# Tuning a minibinder against a Chthoniobacter cyclase/dehydrase

Target, the cyclase/dehydrase: MNLDSQYSFKSVGASIVVSARVEEVYTHWVHVEEFPHFMGAVREIRNMEDNRFYWRVERHGKEYESELQIVLRIPNRRMAWRTISGAESSGVVGFDPLAGDKTRVSFKMKYVPGAGWEDAEELLKRVTARLENFKTYVESISALKSEARK

Starting minibinder, 88 residues: DYLLLIIIVYLQSKLEKVLGRNSKEMKKAKKKFKKLEEKGDPEAVKKLLRKILKEHLSEEEVDEIFKEAEERAKDLIEMMNEDDEDEQ

Predicted starting complex, target first:
């Protein structure tokens, strides 16, 4: 796969454990308006009709935009998505309950290298950082709820 | 059957490209899809999608759209199940 210009998909995947119940974790993830709290470089995100989302990000001084669609929701377990326009990708976010009111969040995606996507190593670092930020975000909210008596 | 539901989403997206997202024909089709989905009849939705696409495209083009939708839906199903397939 050295110098071929031929089309091929690449994959990335990462997971993290969030100290919160699966219902809470899932709810925060599917509320796209919360994404700027843990997604750096997002310039704009909007809900659209029919489970679609407009997404505009900045990378390396350039702006990229995509329209994404949620193609499957299994409440508190799985969410699958695809691009409708922009750089082609698709993926699944998994939510698996663990003992002790914890949740494993897994992110897997398949994408076409080239315009709009970094190489796989850079993309994996970005995905991992976004999961870590999400973990911090949800856990901070959960901790505040535990401390707030009113 | 999650596979069939995902296939339907891909096919609906292709239909939107063919008809135009905001066309009257697309809006009418979406209303019919919703009624069939409320009845729990995803096979009927898939049949209706094929019928409408054939009104606008050749049989070969429709067959390729269905093939692609099935392949892409299978990719997502595999990703949903990857963590369950670690031991062989």
């Amino acid at each position: 796969m050295n110098l071929d210009s031929q089309y091929s998909f690449k994959s990335v995947g990462a997971s993290i454990v969030v100290s919160a119940r699966v219902e809470e974790v899932y709810t925060h993830w599917v509320h796209v308006e919360e994404f700027p709290h843990f997604m750096g470089a997002v310039r704009e995100i909007r809900n659209m009709e029919d489970n679609r989302f407009y997404w505009r990000v900045e990378r390396h001084g350039k702006e990229y935009e995509s329209e994404l669609q949620i193609v499957l929701r299994i409440p508190n377990r799985r969410m699958a998505w695809r691009t409708i326009s922009g750089a082609e990708s698709s993926g699944v976010v998994g939510f698996d309950p663990l003992a002790g009111d914890k949740t494993r969040v897994s992110f897997k995606m398949k994408y076409v290298p080239g315009a709009g996507w970094e190489d796989a190593e850079e993309l994996l670092k970005r995905v991992t950082a976004r999961l870590e930020n999400f973990k911090t975000y949800v856990e901070s909210i959960s901790a505040l709820k535990s401390e707030a008596r009113k | 059957d999650y596979l069939l539901l995902i296939i339907i989403v891909y096919l609906q997206s292709k239909l939107e490209k063919v008809l135009g997202r905001n066309s009257k024909e697309m809006k009418k089709a979406k209303k019919k899809f919703k009624k069939l989905e409320e009845k729990g009849d995803p096979e009927a939705v898939k049949k209706l999608l094929r019928k409408i696409l054939k009104e606008h495209l050749s049989e070969e083009e429709v067959d390729e759209i269905f093939k692609e939708a099935e392949e892409r839906a299978k990719d997502l199903i595999e990703m949903m199940n990857e963590d369950d397939e670690d031991e062989q």

The site lies mostly on the target's β-strands. Binder helix 1 rests against target V71, L72, I74 and R82, while helix 4 crosses target S90 to V92 and K108 to M109. All structures and outcomes here are computed; none of these binders has been made or tested.

Each variant introduces substitutions into the current lead, initially the starting minibinder.

## The two helices on the sheet

Q: Binder I6 lies against target L72. Assume I6R is introduced. Is binding predicted to drop?

A: Yes, it is predicted to drop sharply, and the variant has no reliable placement on the target. A long, charged side chain probably suits this nonpolar spot poorly.

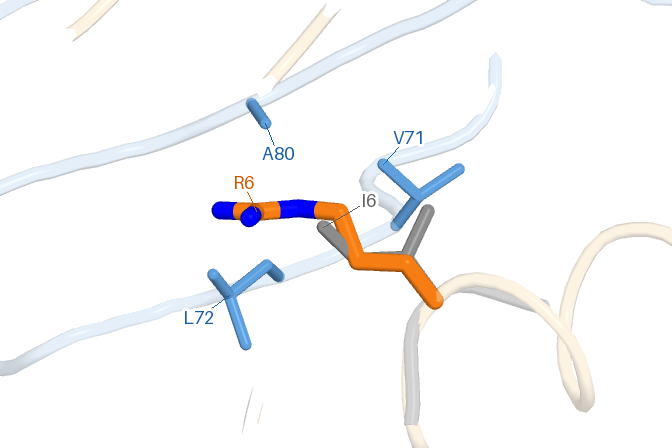
I6R laid onto the earlier design's pose, with the old side chain gray, the new one orange, and target V71, L72 and A80 blue. Throughout, dashed lines are the polar contacts of just the one model drawn; the discussion ignores those that don't recur across predictions.

Q: Binder D83 forms a salt bridge with target K108 but sits near the like-charged target D96. Is D83M predicted to be the better binder?

A: Yes, predicted better, and it becomes the current lead. M83 nestles among target R78, V92 to G94 and S106 to K108. Broad packing and relief from repulsion seem to outweigh losing the salt bridge and binder M80's backbone hydrogen bond to target R78.

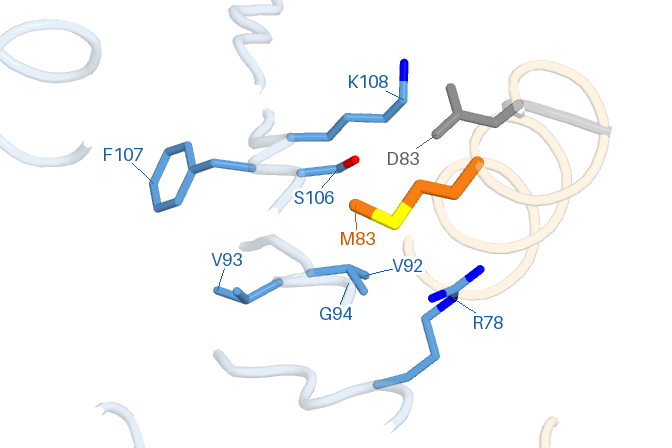
D83M among target R78, V92, G94, F107 and K108.

Q: Binder Y2 touches target L72 and I74, I6 meets target V71 and L72, S13 hydrogen-bonds to target R82, and M83 fills its new niche. Is Y2P/I6M/S13Q/M83D a gain or a loss?

A: Seemingly a large loss, with no dependable complex predicted. M83D undoes the previous gain and proline removes an aromatic ring, but each substitution's share is unknown.

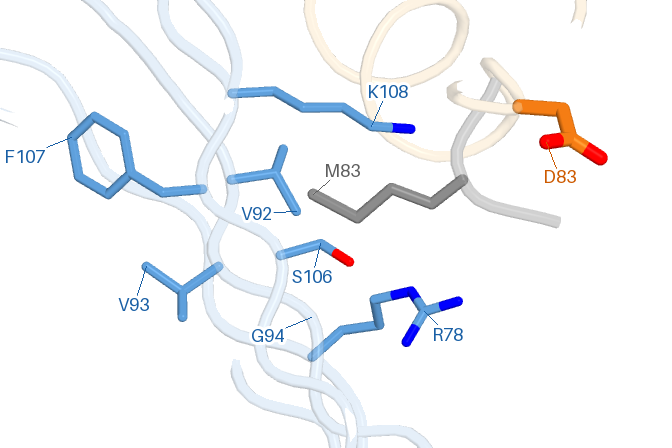
M83D among target R78, V92, G94, F107 and K108.

Q: Binder Y10 leans on target R82, R21 pairs with target E67, and E82 with target K108. Binder M79 covers target G91, V92 and K108 to K110. Would Y10V/R21K/M79V/E82D help or hurt?

A: It is predicted to hurt. V10 still reaches target R82, but K21 has no stable partner, V79 keeps only target V92 and K108, and D82 merely grazes that lysine. Shorter reach is a plausible common cause.

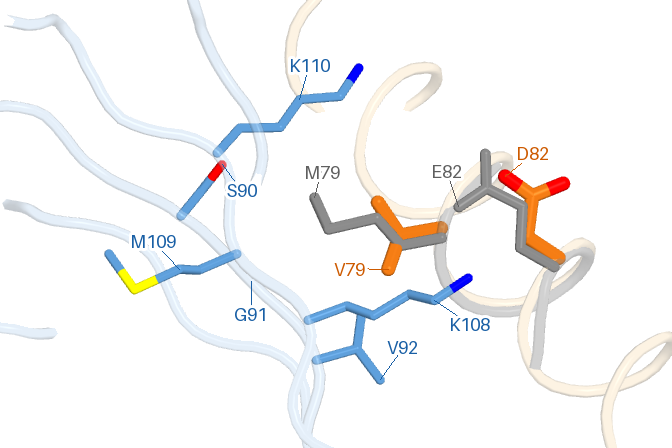
M79V/E82D beside target G91, V92 and K108 to K110.

Q: Binder M80 sits against target L72, R78 and V92. Assume M80R is introduced. Is binding predicted to drop?

A: Yes, a steep drop is predicted. R80 retains only target R78, and a new salt bridge from binder E87 to target R77 does not compensate. The likely cost is trading hydrophobic packing for a positive charge beside another arginine.

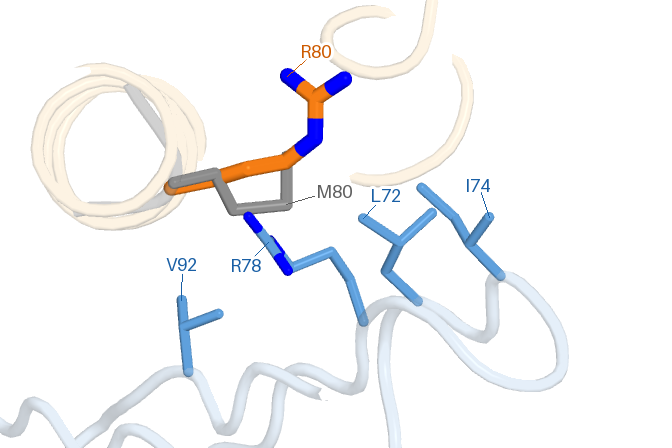
M80R beside target L72, I74, R78 and V92.

## Around target R82 and S90

Q: Binder Y10 rests on target R82. Is Y10D predicted to be the better binder?

A: No, predicted worse. D10 gains a salt bridge to that arginine, but binder S13 loses its hydrogen bond to it. An aromatic ring may offer arginine a better surface than a small carboxylate that is costly to strip of water.

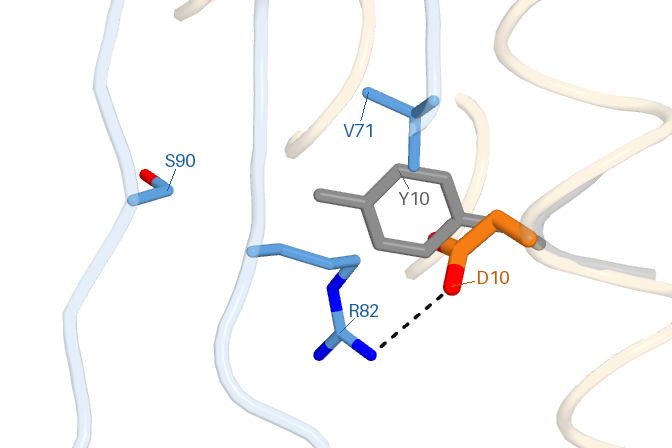
Y10D near target V71, R82 and S90.

Q: Binder K24 and E70 make no lasting target contact, D75 pairs with target K110, and L76 covers target A80 and S90 to V92. Is K24P/E70K/D75G/L76I a gain or a loss?

A: Seemingly neither; the prediction is a wash, so the lead stays. G75 hardly reaches target K110, and I76 keeps only target S90. New salt bridges from binder R72 to target D4 and E88 may offset these losses.

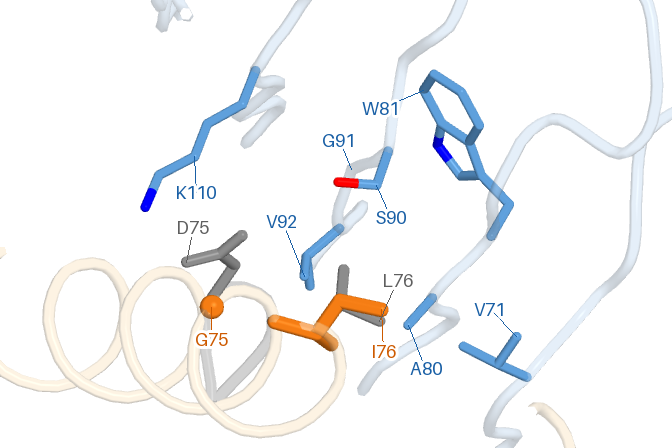
D75G/L76I near target A80, S90 to V92 and K110.

Q: Binder V9 touches target V71, K30 pairs with target D50, and L76 and M79 both cover target G91 and V92. Would V9Q/K30Q/L76F/M79Q help or hurt?

A: It is predicted to hurt badly, and no convincing bound arrangement emerges. Two nonpolar contacts turn polar, a charge disappears and phenylalanine may crowd the sheet. Any of these could contribute.

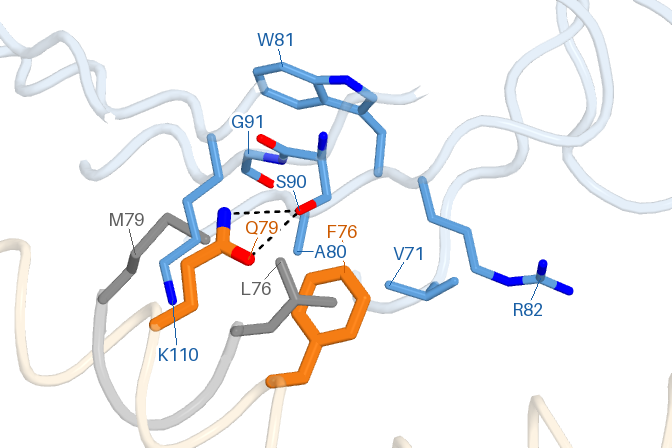
L76F/M79Q near target A80, S90, G91 and K110.

## The charged flanks and the surface around target K108

Q: Binder E16 pairs with target R52 near target D50. E82 pairs with target K108, which D86 brushes, and M83 occupies its niche. Assume E16K/E82K/M83V/D86A is introduced. Is binding predicted to drop?

A: Yes, predicted to drop. K16 pairs with target D50, K82 trades its salt bridge for a backbone hydrogen bond, and A86 loses touch. V83 misses target V93, G94 and K108. A looser hold around that lysine may explain the result, though no substitution is isolated.

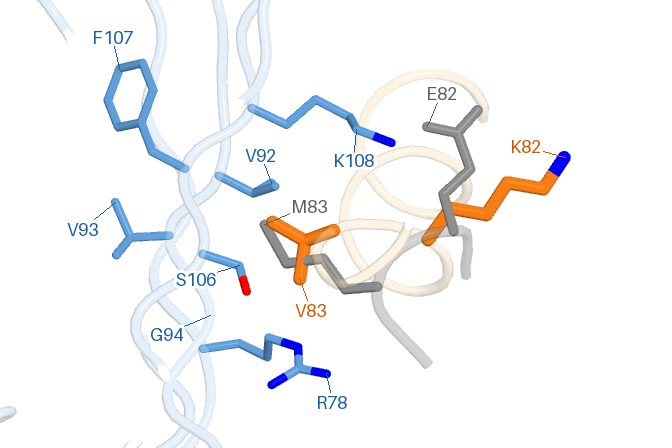
E82K/M83V beside target V92 to G94 and S106 to K108.

Q: Binder E16 lies between an attractive target R52 and a repulsive target D50. Is E16Q predicted to be the better binder?

A: No, predicted comparable, and it is not kept. Q16 only skims target D50, and binder R21 loses its bridge to target E67. Removing attraction and repulsion together may roughly cancel.

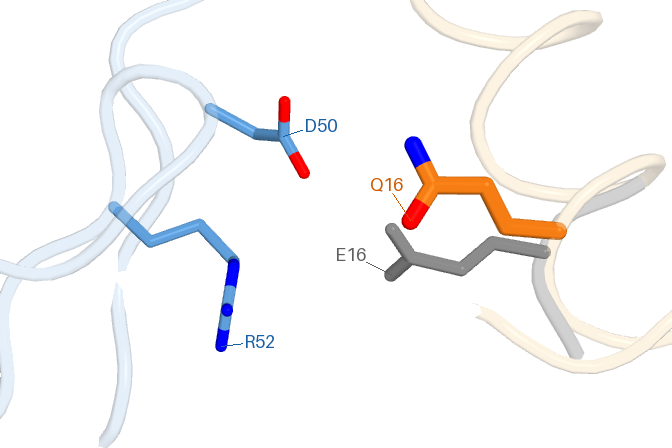
E16Q beside target D50 and R52.

Q: Binder E16 and E82 pair with target R52 and K108 respectively, M79 spans two strands, and E87 sits near target D96. Is E16W/M79Q/E82Q/E87R a gain or a loss?

A: A large loss, by prediction. W16 touches target D50, R52 and Q69, and R87 pairs with target D96. However, Q82 loses its salt bridge, and Q79 gives up most of methionine's packing while hydrogen-bonding to target S90. New peripheral contacts apparently cannot repay these central losses.

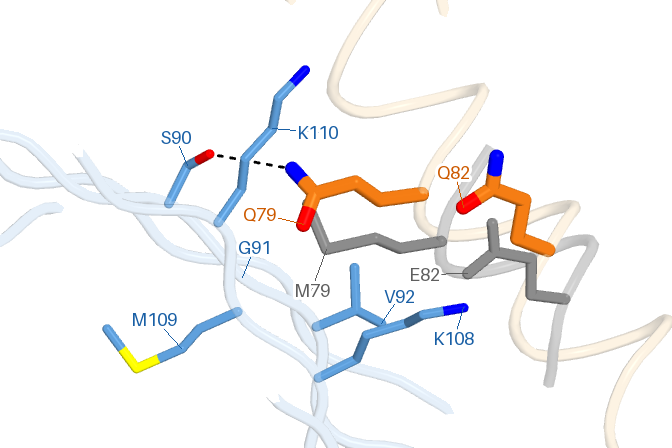
M79Q/E82Q beside target S90 to V92 and K108 to K110.

Q: Binder E87 lies close to target D96, which is also negative. Would E87K help or hurt?

A: Neither, really: predicted binding stays level and the lead is unchanged. K87 forms a salt bridge with target D96 but approaches target R78, perhaps exchanging one repulsion for another.

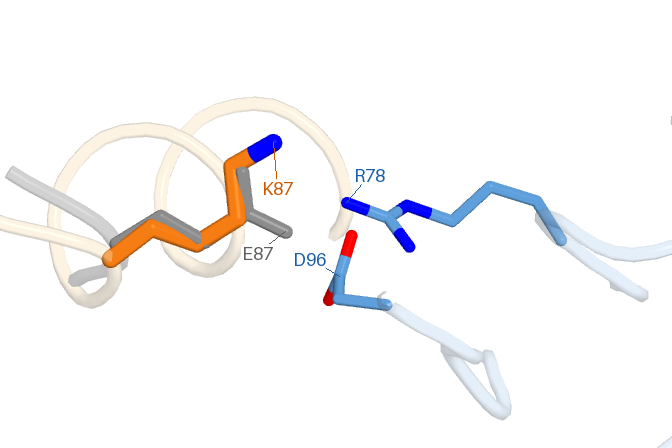
E87K beside target R78 and D96.

Q: Assume E87D instead shortens that acidic neighbor of target D96. Is binding predicted to drop?

A: No, it is predicted to stay level, and the lead keeps E87. D87 pairs with target R104 while remaining near target D96. This mixed-charge patch seems to favor neither sign.

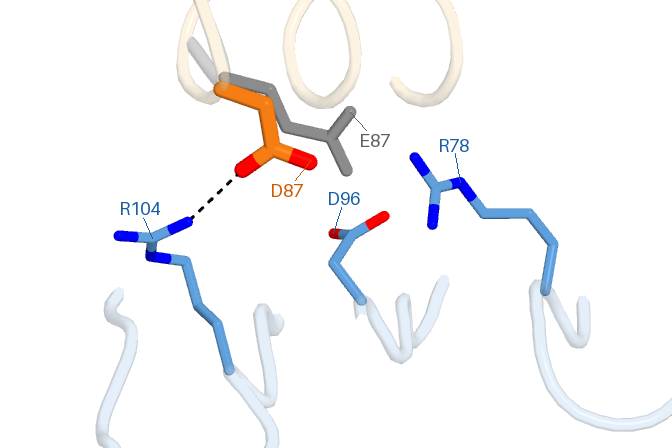
E87D near target R78, D96 and R104.

Q: Binder M83 contacts target R78, V92 to G94 and S106 to K108. Is M83Q predicted to be the better binder?

A: No, predicted worse. Q83 hydrogen-bonds to the backbone of target V92 and S106, but its packing shrinks to those residues. Since glutamine is about as long as methionine, nonpolar character probably matters here.

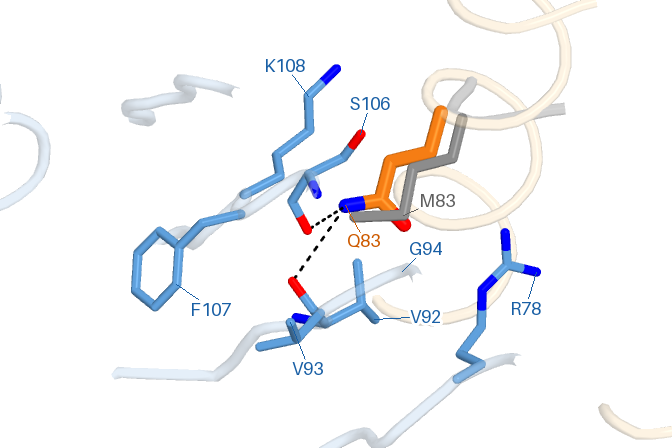
M83Q among target R78, V92, G94, S106 and K108.

## The rim and helix 1

Q: Binder I8 has no regular target partner, S13 hydrogen-bonds to target R82, D86 grazes target K108, and E87 neighbors target D96. Is I8V/S13A/D86E/E87S a gain or a loss?

A: Seemingly a gain in predicted binding, and all four substitutions enter the current lead. E86 reaches target K108 for a salt bridge, and S87 hydrogen-bonds to target D96. V8 stays off the interface, while A13 only brushes target Q69 and R82. The helix 4 pair is the likeliest source, though neither substitution is tried alone.

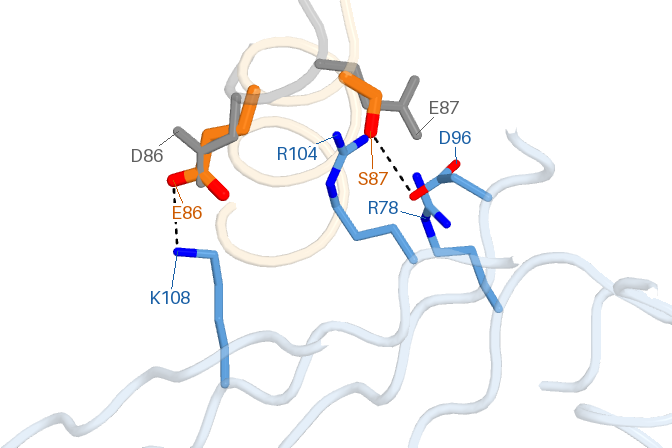
D86E/E87S near target R78, D96, R104 and K108.

Q: Binder Y2 covers target L72 and I74, R21 lies near target R52, E64 has no stable contact, and E86 pairs with target K108. Would Y2F/R21Y/E64D/E86Y help or hurt?

A: It is expected to hurt. F2 keeps the same neighbors, Y21 hydrogen-bonds to target E49, and D64 remains uninvolved. Y86 lies against target R104 and forfeits the salt bridge, a plausible but unproven cause.

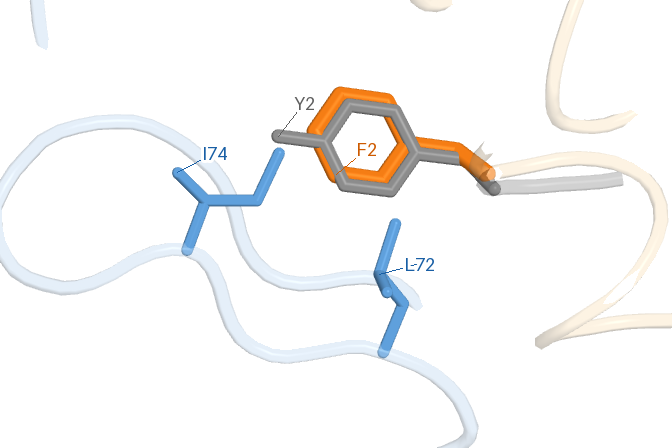
Y2F beside target L72 and I74.

Q: Binder V9 sits against target V71. Assume V9P is introduced. Is binding predicted to drop?

A: Yes, predicted to drop. P9 still touches target V71, so the contacts do not explain it. Proline lacks a backbone amide hydrogen and may destabilize helix 1.

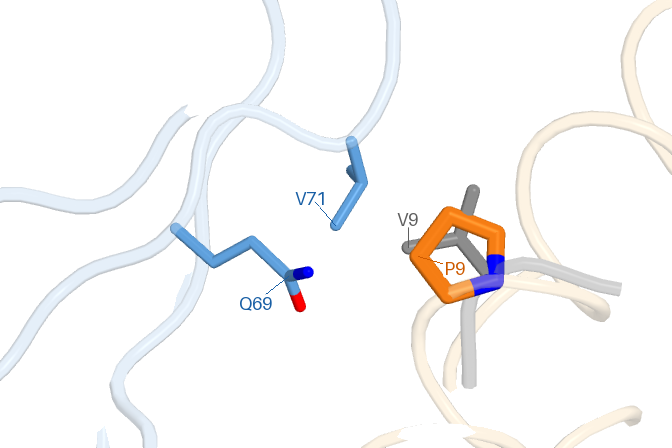
V9P near target Q69 and V71.

## The whole interface

The best design carries I8V/S13A/D83M/D86E/E87S. It is predicted to bind far better than the start, with a confidently modelled interface.

Its sequence: DYLLLIIVVYLQAKLEKVLGRNSKEMKKAKKKFKKLEEKGDPEAVKKLLRKILKEHLSEEEVDEIFKEAEERAKDLIEMMNEMDEESQ

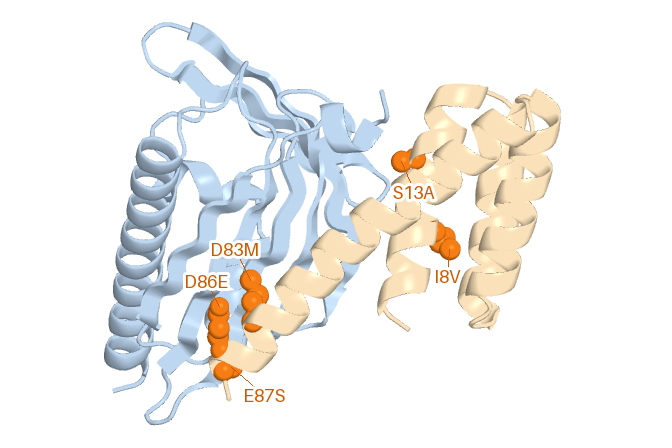
The final complex, with the target pale blue, the binder pale orange, and side chains that differ from the start as orange spheres.

The predictions favor a nonpolar face on helix 4. Methionine at binder positions 80 and 83 has the most direct support. M79 also packs broadly, although its replacements all come with other changes. On helix 1, the favored design sets nonpolar I6 and V9 against target V71 and L72, and aromatic Y10 against target R82.

Around this core, the predictions favor acids long enough to reach target K108, as binder E82 and E86 do, and a small neutral hydrogen-bonding residue at 87. That evidence comes from combined substitutions. Neutralizing binder position 16 or reversing the charge at 87 changes little.

They disfavor arginine at binder positions 6 and 80, aspartate at 10, polar side chains at 83 and proline within helix 1. On this target, a new salt bridge or hydrogen bond is seldom predicted to repay lost hydrophobic packing.